Designing a Minibinder against a NusB/RsmB/TIM44 Domain Protein

The target was a NusB/RsmB/TIM44 domain-containing protein from Actinomycetota, and the binder was a minibinder of 81 residues. Every structure and outcome described here was computed; none was measured in an assay.

Target sequence: MKDFRTVSFETIFDANLNFEKVEVIKNKLAENQLLRCNQLIENTKNNSERILNSIETYSKNWSYNRIGKVEKCTLTLGISELIMNLTPKKVIISEWVKLTDIHSSESGAKFVNGILNSVSKEIE

Starting binder sequence: MEISVEELIRRVVRIYRRYREGKHRAPHLFGADEEEREVAREVRRQYGKEKFKELRKEFALELLLGADDEQIEAFLRRFLQ

A model of the two together, with the target as the first chain:
Amino acid sequence: MKDFRTVSFETIFDANLNFEKVEVIKNKLAENQLLRCNQLIENTKNNSERILNSIETYSKNWSYNRIGKVEKCTLTLGISELIMNLTPKKVIISEWVKLTDIHSSESGAKFVNGILNSVSKEIE
Amino acid sequence: MEISVEELIRRVVRIYRRYREGKHRAPHLFGADEEEREVAREVRRQYGKEKFKELRKEFALELLLGADDEQIEAFLRRFLQ
């Protein structure tokens, strides 16, 4: 069963911000999950400069162009959710790290974990 | 003289390529060199400050989504018309 984070990830991964296509998938979500998905995607669009700046600031040993596509997506959405600050930071980080591990690798998950933790400290 | 829309597109694509090659950071800010600053000035002059702020956000979003050369050019053609 899909949740708002999984659907948001799939949307961004496909570079598809067309809500009508997402709406077909979202019809299988509870109404509160659909709202959260829309909020996350909209916040990402509205904060794209800040999100990109954060990734570049904390990706010490990696340039952004060398970061894998899965990691780009989970970092982008993870930082967006941290900015929204509607869920405890530890939950946000844990969930996006888990998605990274599922769709990429353990080393990708460790990379995302490090970046999200660094960003979360700046948001406090 | 006024920089044509086609020349603006070519300049932004060059900025993107340098970023892709690891030679620039934060290309969406248009501030690393004179070419980038000229693009910023021309977009502000031809389209206004609000459109330039939109360009920065939309370009950053394309970069976050992993856009390639063709996708960047297509974005710019839609955006700058």

In the modelled complex, two parts of the binder met the target. The first was the end of helix 1 with the loop after it. There the binder's Tyr19 hydrogen-bonded to the target's Glu56 and lay against its Tyr64, Arg25 also held Glu56, and His28 reached Asn53. The second was helix 3, which ran along the target's Ser48, Glu49 and Leu52. Its Arg56 formed a salt bridge with Glu49, Ala60 sat close to Ser48 and Glu49, and Leu64 filled an apolar patch made by Ile51, Leu52 and Thr76. Leu65 rested on Ile12.

Each design below was compared with the parent sequence, the best design up to that point. Edits were carried forward only when predicted binding improved; otherwise the parent sequence stayed as it was.

The first design combined Y19L and L64R, and the pair may well bind the target far less tightly than the parent sequence, by prediction. In the parent, Tyr19 on helix 1 bonded to the target's Glu56, and Leu64 on helix 3 was buried against Ile51, Leu52 and Thr76. The model gave no reliable placement for the variant, so its new contacts cannot be read. A likely factor is the charge that arginine brought to an apolar patch, though the two edits were not separated.

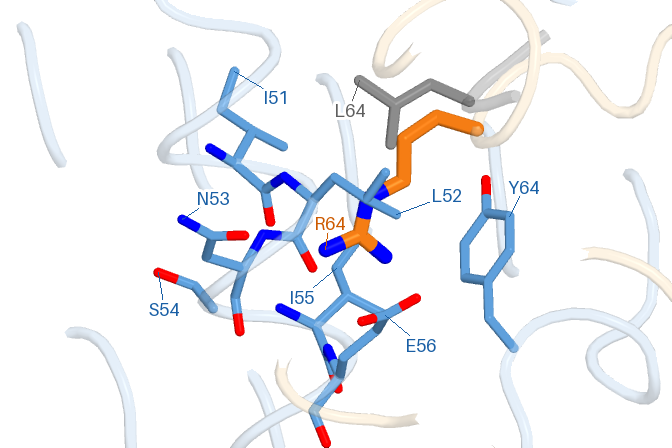
L64R, with the old side chain in gray, the new one in orange and target residues including Ile51, Leu52 and Tyr64 in blue, the variant laid onto the earlier design's pose. In every panel, a dashed line is a polar contact in that particular model; the discussion ignores those that don't recur across predictions.

Here A26V, L29F, K57F and A60G together were predicted to lower binding greatly. Ala26 and Leu29 lay in the loop after helix 1, the former bonding through its backbone to the target's Glu56. On helix 3, the backbone of Lys57 bonded to Ser48, and Ala60 touched Ser48 and Glu49. No trustworthy pose emerged for the variant. Trading a charged lysine for an aromatic ring beside polar Ser48 may have been a poor match, but four edits share the result.

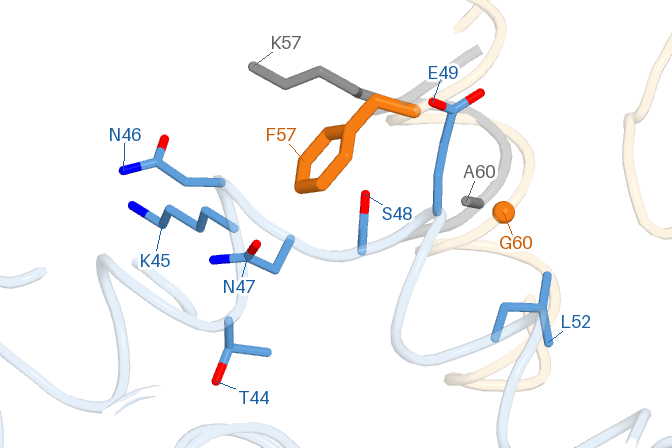
K57F and A60G near the target's Asn46, Ser48, Glu49 and Leu52, the variant laid onto the earlier design's pose.

The variant with A60K and L61A showed much poorer predicted binding. Both positions are on helix 3, where the parent's Ala60 met the target's Ser48 and Glu49 and Leu61 lay on Ser48. The variant's own contacts could not be modelled with confidence. Lysine is far larger than alanine and may have crowded this close approach, although the loss of leucine's bulk next door could also have mattered.

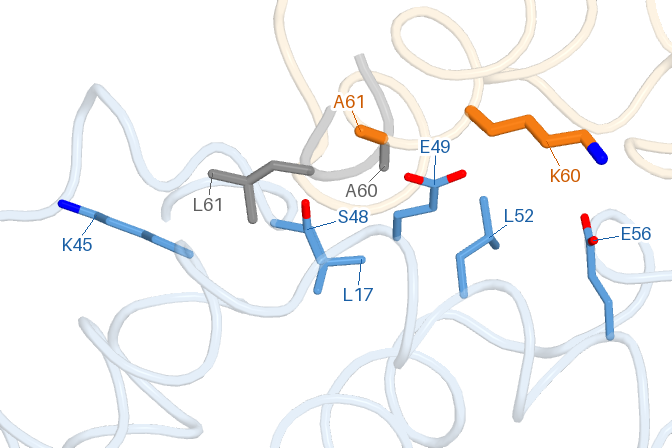
A60K and L61A, with target residues including Leu17, Ser48, Glu49 and Leu52.

For the single mutation L64H, the predicted binding call was strongly weakened relative to the parent sequence. Leu64 had nestled among the target's Ser48, Ile51, Leu52 and Thr76, and the model found no dependable position for the histidine variant. With nothing else changed, the loss belongs to this edit. The probable reason is that histidine is more polar than leucine and suits an apolar patch less well.

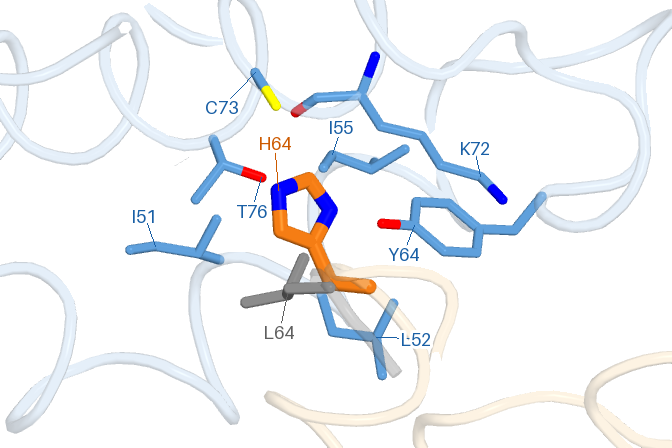
L64H near the target's Ile51, Leu52, Tyr64 and Thr76, the variant laid onto the earlier design's pose.

Taken together, R20L, E21W, L61N and L65N may well bind the target far less tightly than the parent sequence, according to the model. On helix 1, the backbone of Arg20 had bonded to the target's Asn65, which Glu21 only grazed. On helix 3, Leu61 lay on Ser48 and Leu65 on Ile12. The variant could not be placed reliably. Putting polar asparagine where leucine had met apolar Ile12 may have contributed, but no single edit can be blamed.

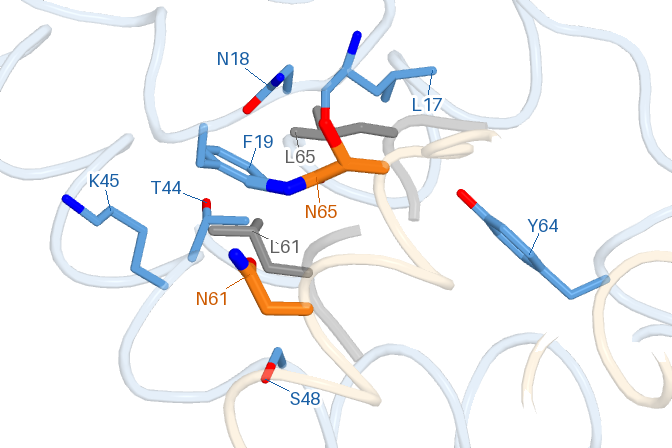
L61N and L65N, with target residues including Leu17, Phe19, Lys45 and Ser48.

Here R25P was predicted to raise binding, and it entered the parent sequence. Arg25, in the loop after helix 1, had hydrogen-bonded to the backbone of the target's Glu56 and lain against that residue. Pro25 made no lasting contact at all, so contacts do not explain the gain. Proline is rigid, and it may have helped by holding the loop in a suitable shape.

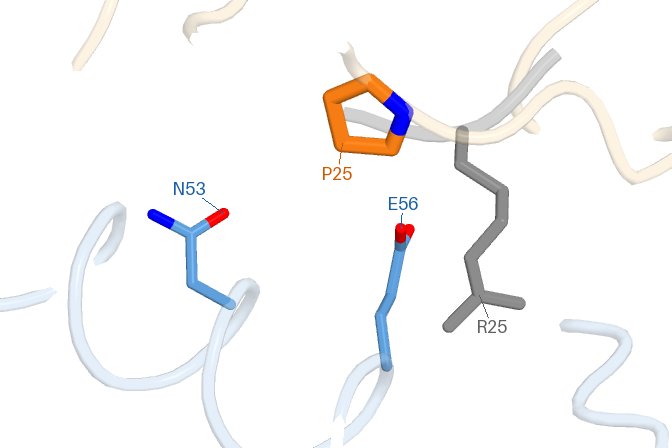
R25P near the target's Asn53 and Glu56, the old binder laid onto the new pose.

The L29R and A60Y variant showed much poorer predicted binding. In the loop, Leu29 had rested on the target's Leu52, whereas Arg29 only brushed Glu49. On helix 3, Tyr60 still touched Ser48, Glu49 and Leu52, as Ala60 had. The whole pose shifted, however: Lys57 gained a hydrogen bond to Asn46 and Leu61 reached Lys45, while Arg56 no longer lay against Glu49. Tyrosine's bulk at position 60 may have forced the shift, though L29R could share the blame.

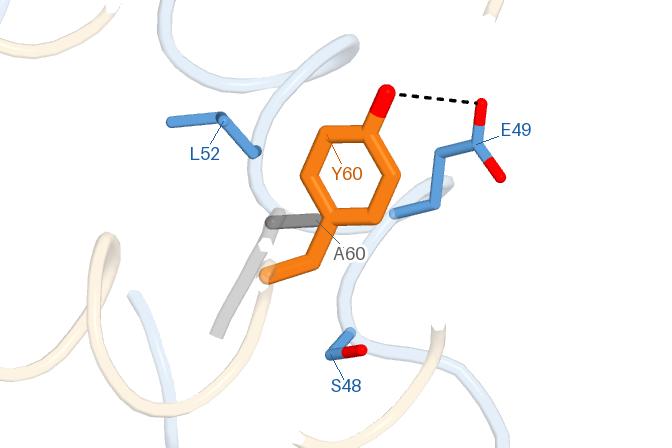
A60Y beside the target's Ser48, Glu49 and Leu52.

For the mutations E21S, A26P, G66D and Q71N, the predicted binding call was improved relative to the parent sequence, and all four were carried forward. On helix 1, the backbone of Ser21 bonded to the target's Asn65, which Glu21 had only grazed. Pro26, in the loop, made slight contact with Asn53. In the loop after helix 3, Gly66 had scarcely met Lys72, while Asp66 formed a salt bridge with it. On helix 4, Asn71 gave up a hydrogen bond to the backbone of Asn16. The new pairing of opposite charges at Lys72 is a plausible source of the gain, but it was not tested alone.

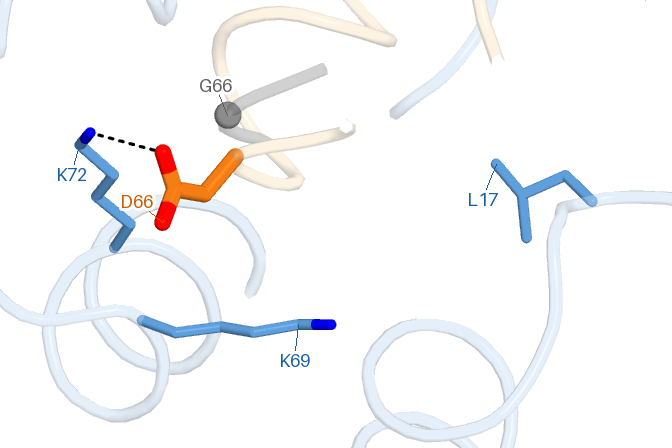
G66D, with the target's Leu17, Lys69 and Lys72.

Taken as a pair, E62A and I72V may well bind the target more tightly than the parent sequence, on the model's evidence, and both were kept. Glu62 on helix 3 had made no steady contact; Ala62 lay against the target's Leu17. Val72 on helix 4 lightly touched the same leucine, which Ile72 had not. Elsewhere, Leu61 and Leu65 now reached Phe19, and the backbone of Asp68 bonded to Asn16. Removing a charge beside apolar Leu17 probably helped, though the pair was not split.

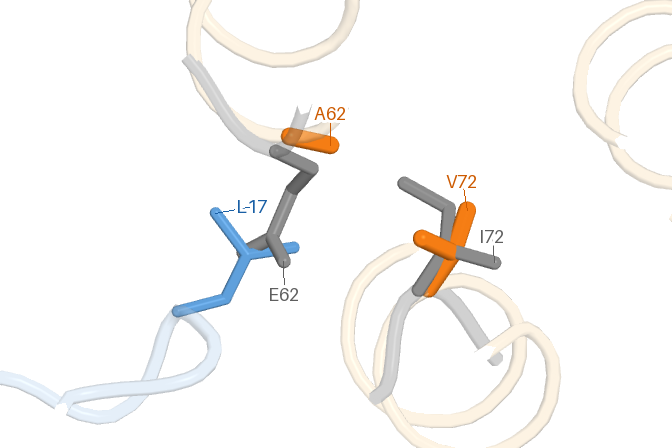
E62A and I72V beside the target's Leu17.

Here L29H, R56M, L64S and L65K together were predicted to lower binding greatly. The parent's Leu29 lay on the target's Leu52, Arg56 held Glu49 by a salt bridge, Leu64 filled the patch around Ile51, Leu52 and Thr76, and Leu65 covered Ile12 and Phe19. The variant had no pose that could be trusted. Methionine carries no charge with which to hold Glu49, which may be part of the cause, but apolar contacts were put at risk in the same design.

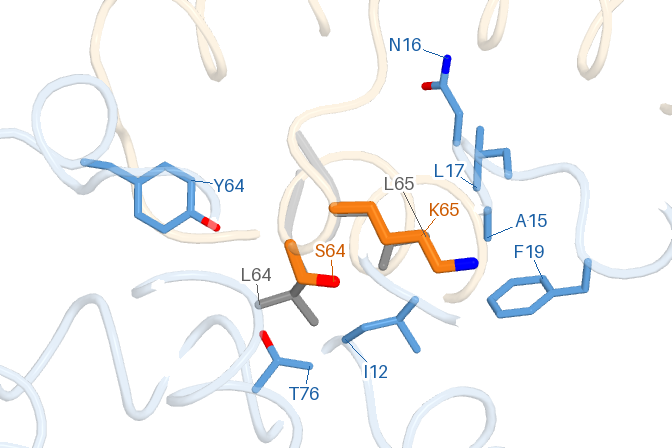
L64S and L65K, with target residues including Ile12, Leu17, Phe19 and Thr76, the variant laid onto the earlier design's pose.

The A60R variant showed much poorer predicted binding, and this edit stood alone. Arg60 on helix 3 still met the target's Ser48, Glu49 and Leu52, just as Ala60 had. The damage appeared at its neighbours: Arg56 lost both its packing and its salt bridge with Glu49, and the backbone of Lys57 lost its bond to Ser48. New backbone bonds from Gly22 and Lys23 to Asn65 and Tyr64 did not make up for this. Arginine was probably too large for the space that alanine had occupied.

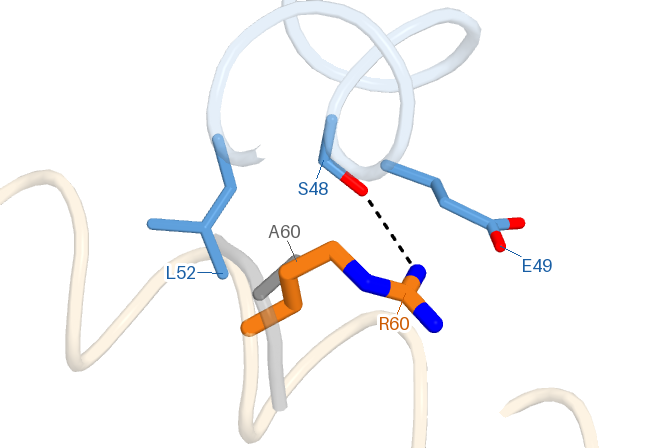
A60R beside the target's Ser48, Glu49 and Leu52.

For the mutations Y19F, G22R, H24N and A60N, the predicted binding call was strongly weakened relative to the parent sequence. In the loop after helix 1, His24 had hydrogen-bonded to the target's Glu56; Asn24 merely brushed it. Phe19 lost a slight touch on Tyr64, and Arg22 gained nothing of note. On helix 3, Asn60 kept Ser48 and Glu49 but lost Leu52. Leu65 also left Phe19, and Asp68 lost its backbone bond to Asn16. Polar asparagine may suit Leu52 less well than alanine did, though the four edits cannot be told apart.

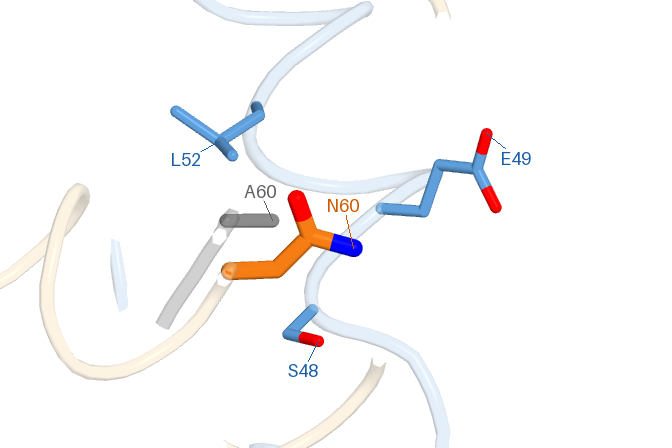
A60N beside the target's Ser48, Glu49 and Leu52.

Taken alone, the H24F variant may well bind the target about as tightly as the parent sequence, by prediction. His24 had formed a hydrogen bond with the target's Glu56. Phe24 gave that up and spread instead over Ile55, Glu56, Ser59, Ser63, Tyr64 and Ile67. The broad contact of the aromatic ring may have roughly repaid the lost bond.

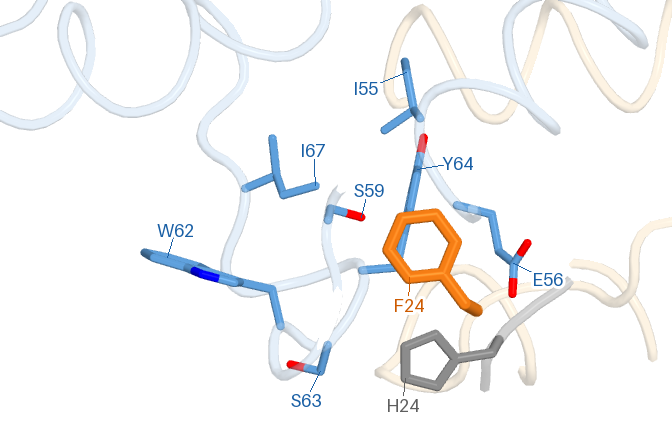
H24F, with target residues including Ile55, Glu56, Tyr64 and Ile67.

Here P27Q, R56K, A62V and D66W together were predicted to lower binding greatly. In the loop after helix 1, Gln27 exchanged a backbone bond to the target's Asn53 for a hydrogen bond to Glu56. Lys56 kept the salt bridge with Glu49, and Val62 still covered Leu17. Trp66 lay across Tyr64, Asn65 and Lys72 but lost the salt bridge that Asp66 had made. Tryptophan has no charge to pair with Lys72, which may have counted against it, though the result belongs to all four edits.

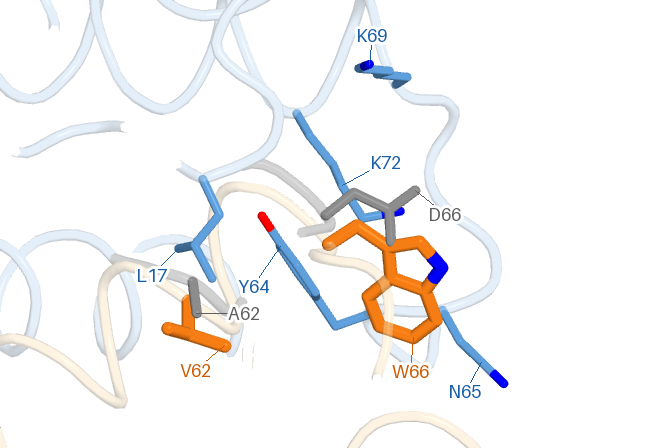
A62V and D66W, with target residues including Leu17, Tyr64, Asn65 and Lys72.

The R20L, L29Q, L64V and D68N variant showed poorer predicted binding, a plain loss rather than a severe one. Val64 on helix 3 kept the target's Leu52 and Thr76 but no longer reached Ser48 or Ile51. In the loops, Gln29 lost Leu52, and Asn68 lost both of Asp68's hydrogen bonds to Asn16. Leu20 only grazed Asn65, as Arg20 had. Valine's smaller side chain probably filled the apolar patch less fully, but the other losses may have weighed as much.

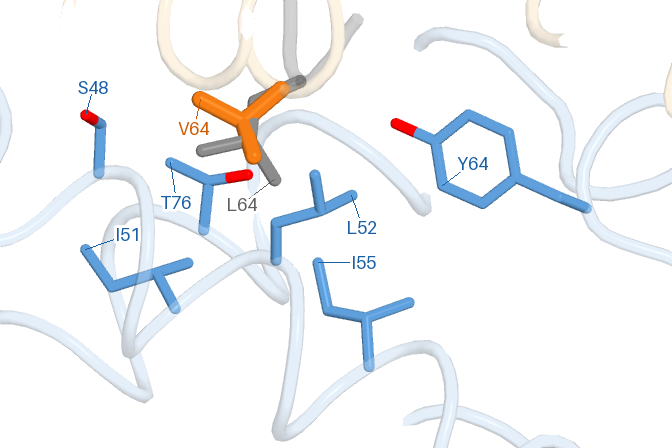
L64V, with target residues including Ser48, Ile51, Leu52 and Thr76.

For the mutations A60G, L61F, D66E and V72F, the predicted binding call was essentially unchanged relative to the parent sequence. Gly60 barely met the target's Ser48 and Leu52. Phe61, also on helix 3, covered Ile12, Phe19, Val22, Thr44 and Lys45, where Leu61 had touched Leu17 and Phe19. Glu66 preserved the salt bridge with Lys72, and Phe72 on helix 4 lay on Phe19. Against this, Arg56 stopped packing on Glu49, and two backbone bonds were lost. The added aromatic surface may have offset those losses.

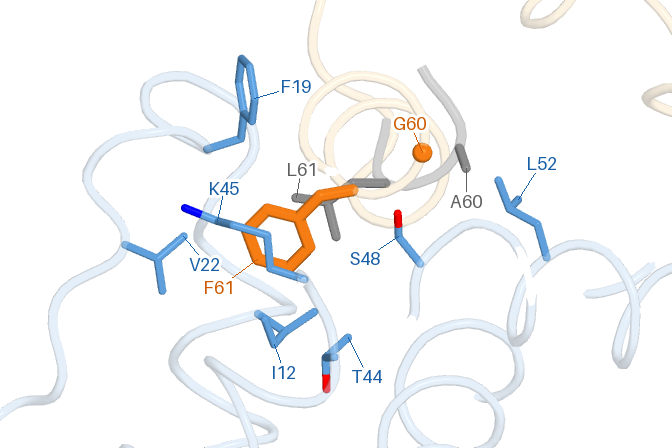
A60G and L61F, with target residues including Ile12, Phe19, Lys45 and Ser48.

Taken alone, the K57F variant may well bind the target far less tightly than the parent sequence, the model suggests. Lys57 on helix 3 had lain on the target's Asn46 while its backbone bonded to Ser48. Phe57 kept the backbone bond but left Asn46 for Glu49. An uncharged aromatic ring probably suits these polar and charged neighbours less well than lysine, though the contact changes look small for so large a drop.

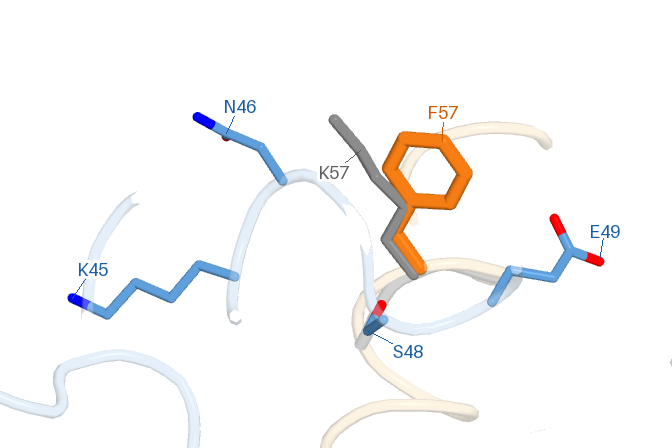
K57F, with the target's Lys45, Asn46, Ser48 and Glu49.

Here P27A and R77K together were predicted to keep binding about steady. Pro27, in the loop after helix 1, had bonded through its backbone to the target's Asn53, and Ala27 only grazed that residue. On helix 4, neither Arg77 nor Lys77 made steady contact with the target. The backbone bond to Asn53 may therefore have contributed little.

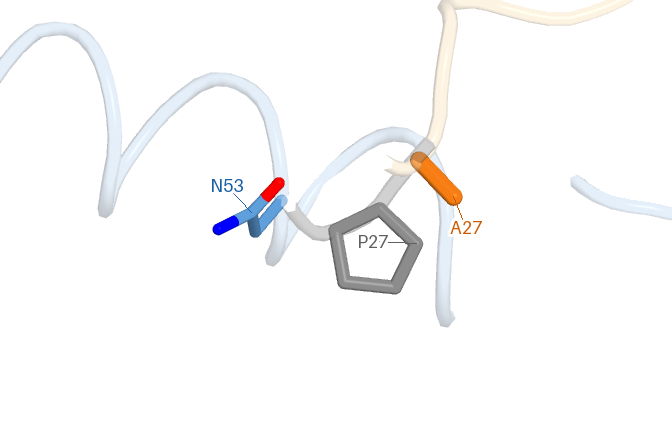
P27A beside the target's Asn53.

The H24D, L64Y, L65M and A67H variant showed much poorer predicted binding. The parent's His24 bonded to the target's Glu56, Leu64 filled the patch around Ile51, Leu52 and Thr76, Leu65 lay on Ile12 and Phe19, and Ala67, in the loop before helix 4, rested on Leu17. No dependable pose was found for the variant. Aspartate would bring a negative charge towards Glu56, which is negative too, but the edits to the apolar positions may have done as much harm.

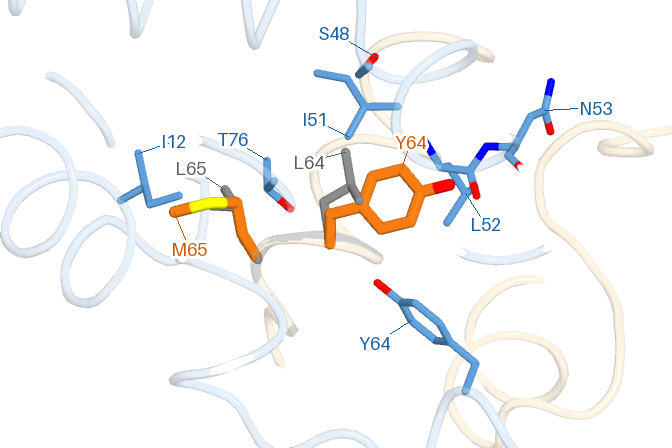
L64Y and L65M, with target residues including Ile12, Ile51, Leu52 and Thr76, the variant laid onto the earlier design's pose.

The best design overall was therefore the parent sequence that carried E21S, R25P, A26P, E62A, G66D, Q71N and I72V. Its predicted binding was far better than that of the starting design, and its modelled interface was confident.

Final binder sequence: MEISVEELIRRVVRIYRRYRSGKHPPPHLFGADEEEREVAREVRRQYGKEKFKELRKEFALALLLDADDENVEAFLRRFLQ

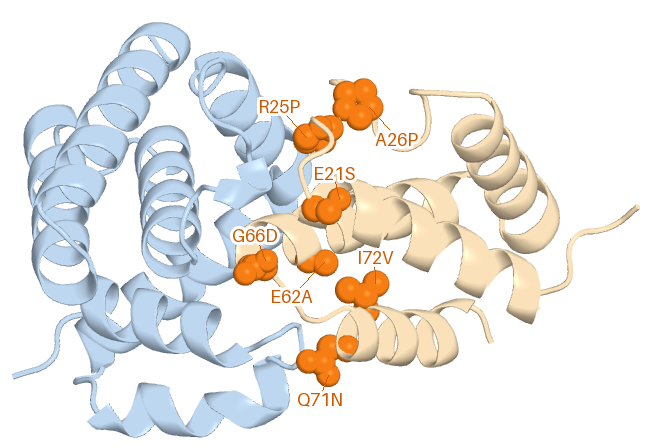
The whole final complex, with the target in pale blue, the binder in pale orange and the side chains that differ from the start shown as orange spheres.

Taken together, the predictions favor a binder whose helix 3 lies close along the target's Ser48, Glu49 and Leu52. Position 64 carries much of that contact and wants leucine: histidine alone was costly, and every other replacement came in a design that lost ground. Position 60 wants a small residue. Arginine alone was costly there, while glycine was tolerated in one combination and not in another. Position 57 favors lysine over phenylalanine. Arginine at 56 pairs well with Glu49, but it was never tested alone.

Around the target's Ile12, Leu17 and Phe19, the predictions favor apolar side chains at 61, 62 and 65, with phenylalanine a possible alternative at 61. An acidic residue at 66 suits Lys72, and aspartate at 68 bonds to Asn16, though the support for both comes from combined edits. In the loop after helix 1, proline at 25 is the clearest gain, and position 24 accepts either histidine or phenylalanine. What to avoid is bulk at 60, and polar or charged side chains where leucine meets the target's apolar patches.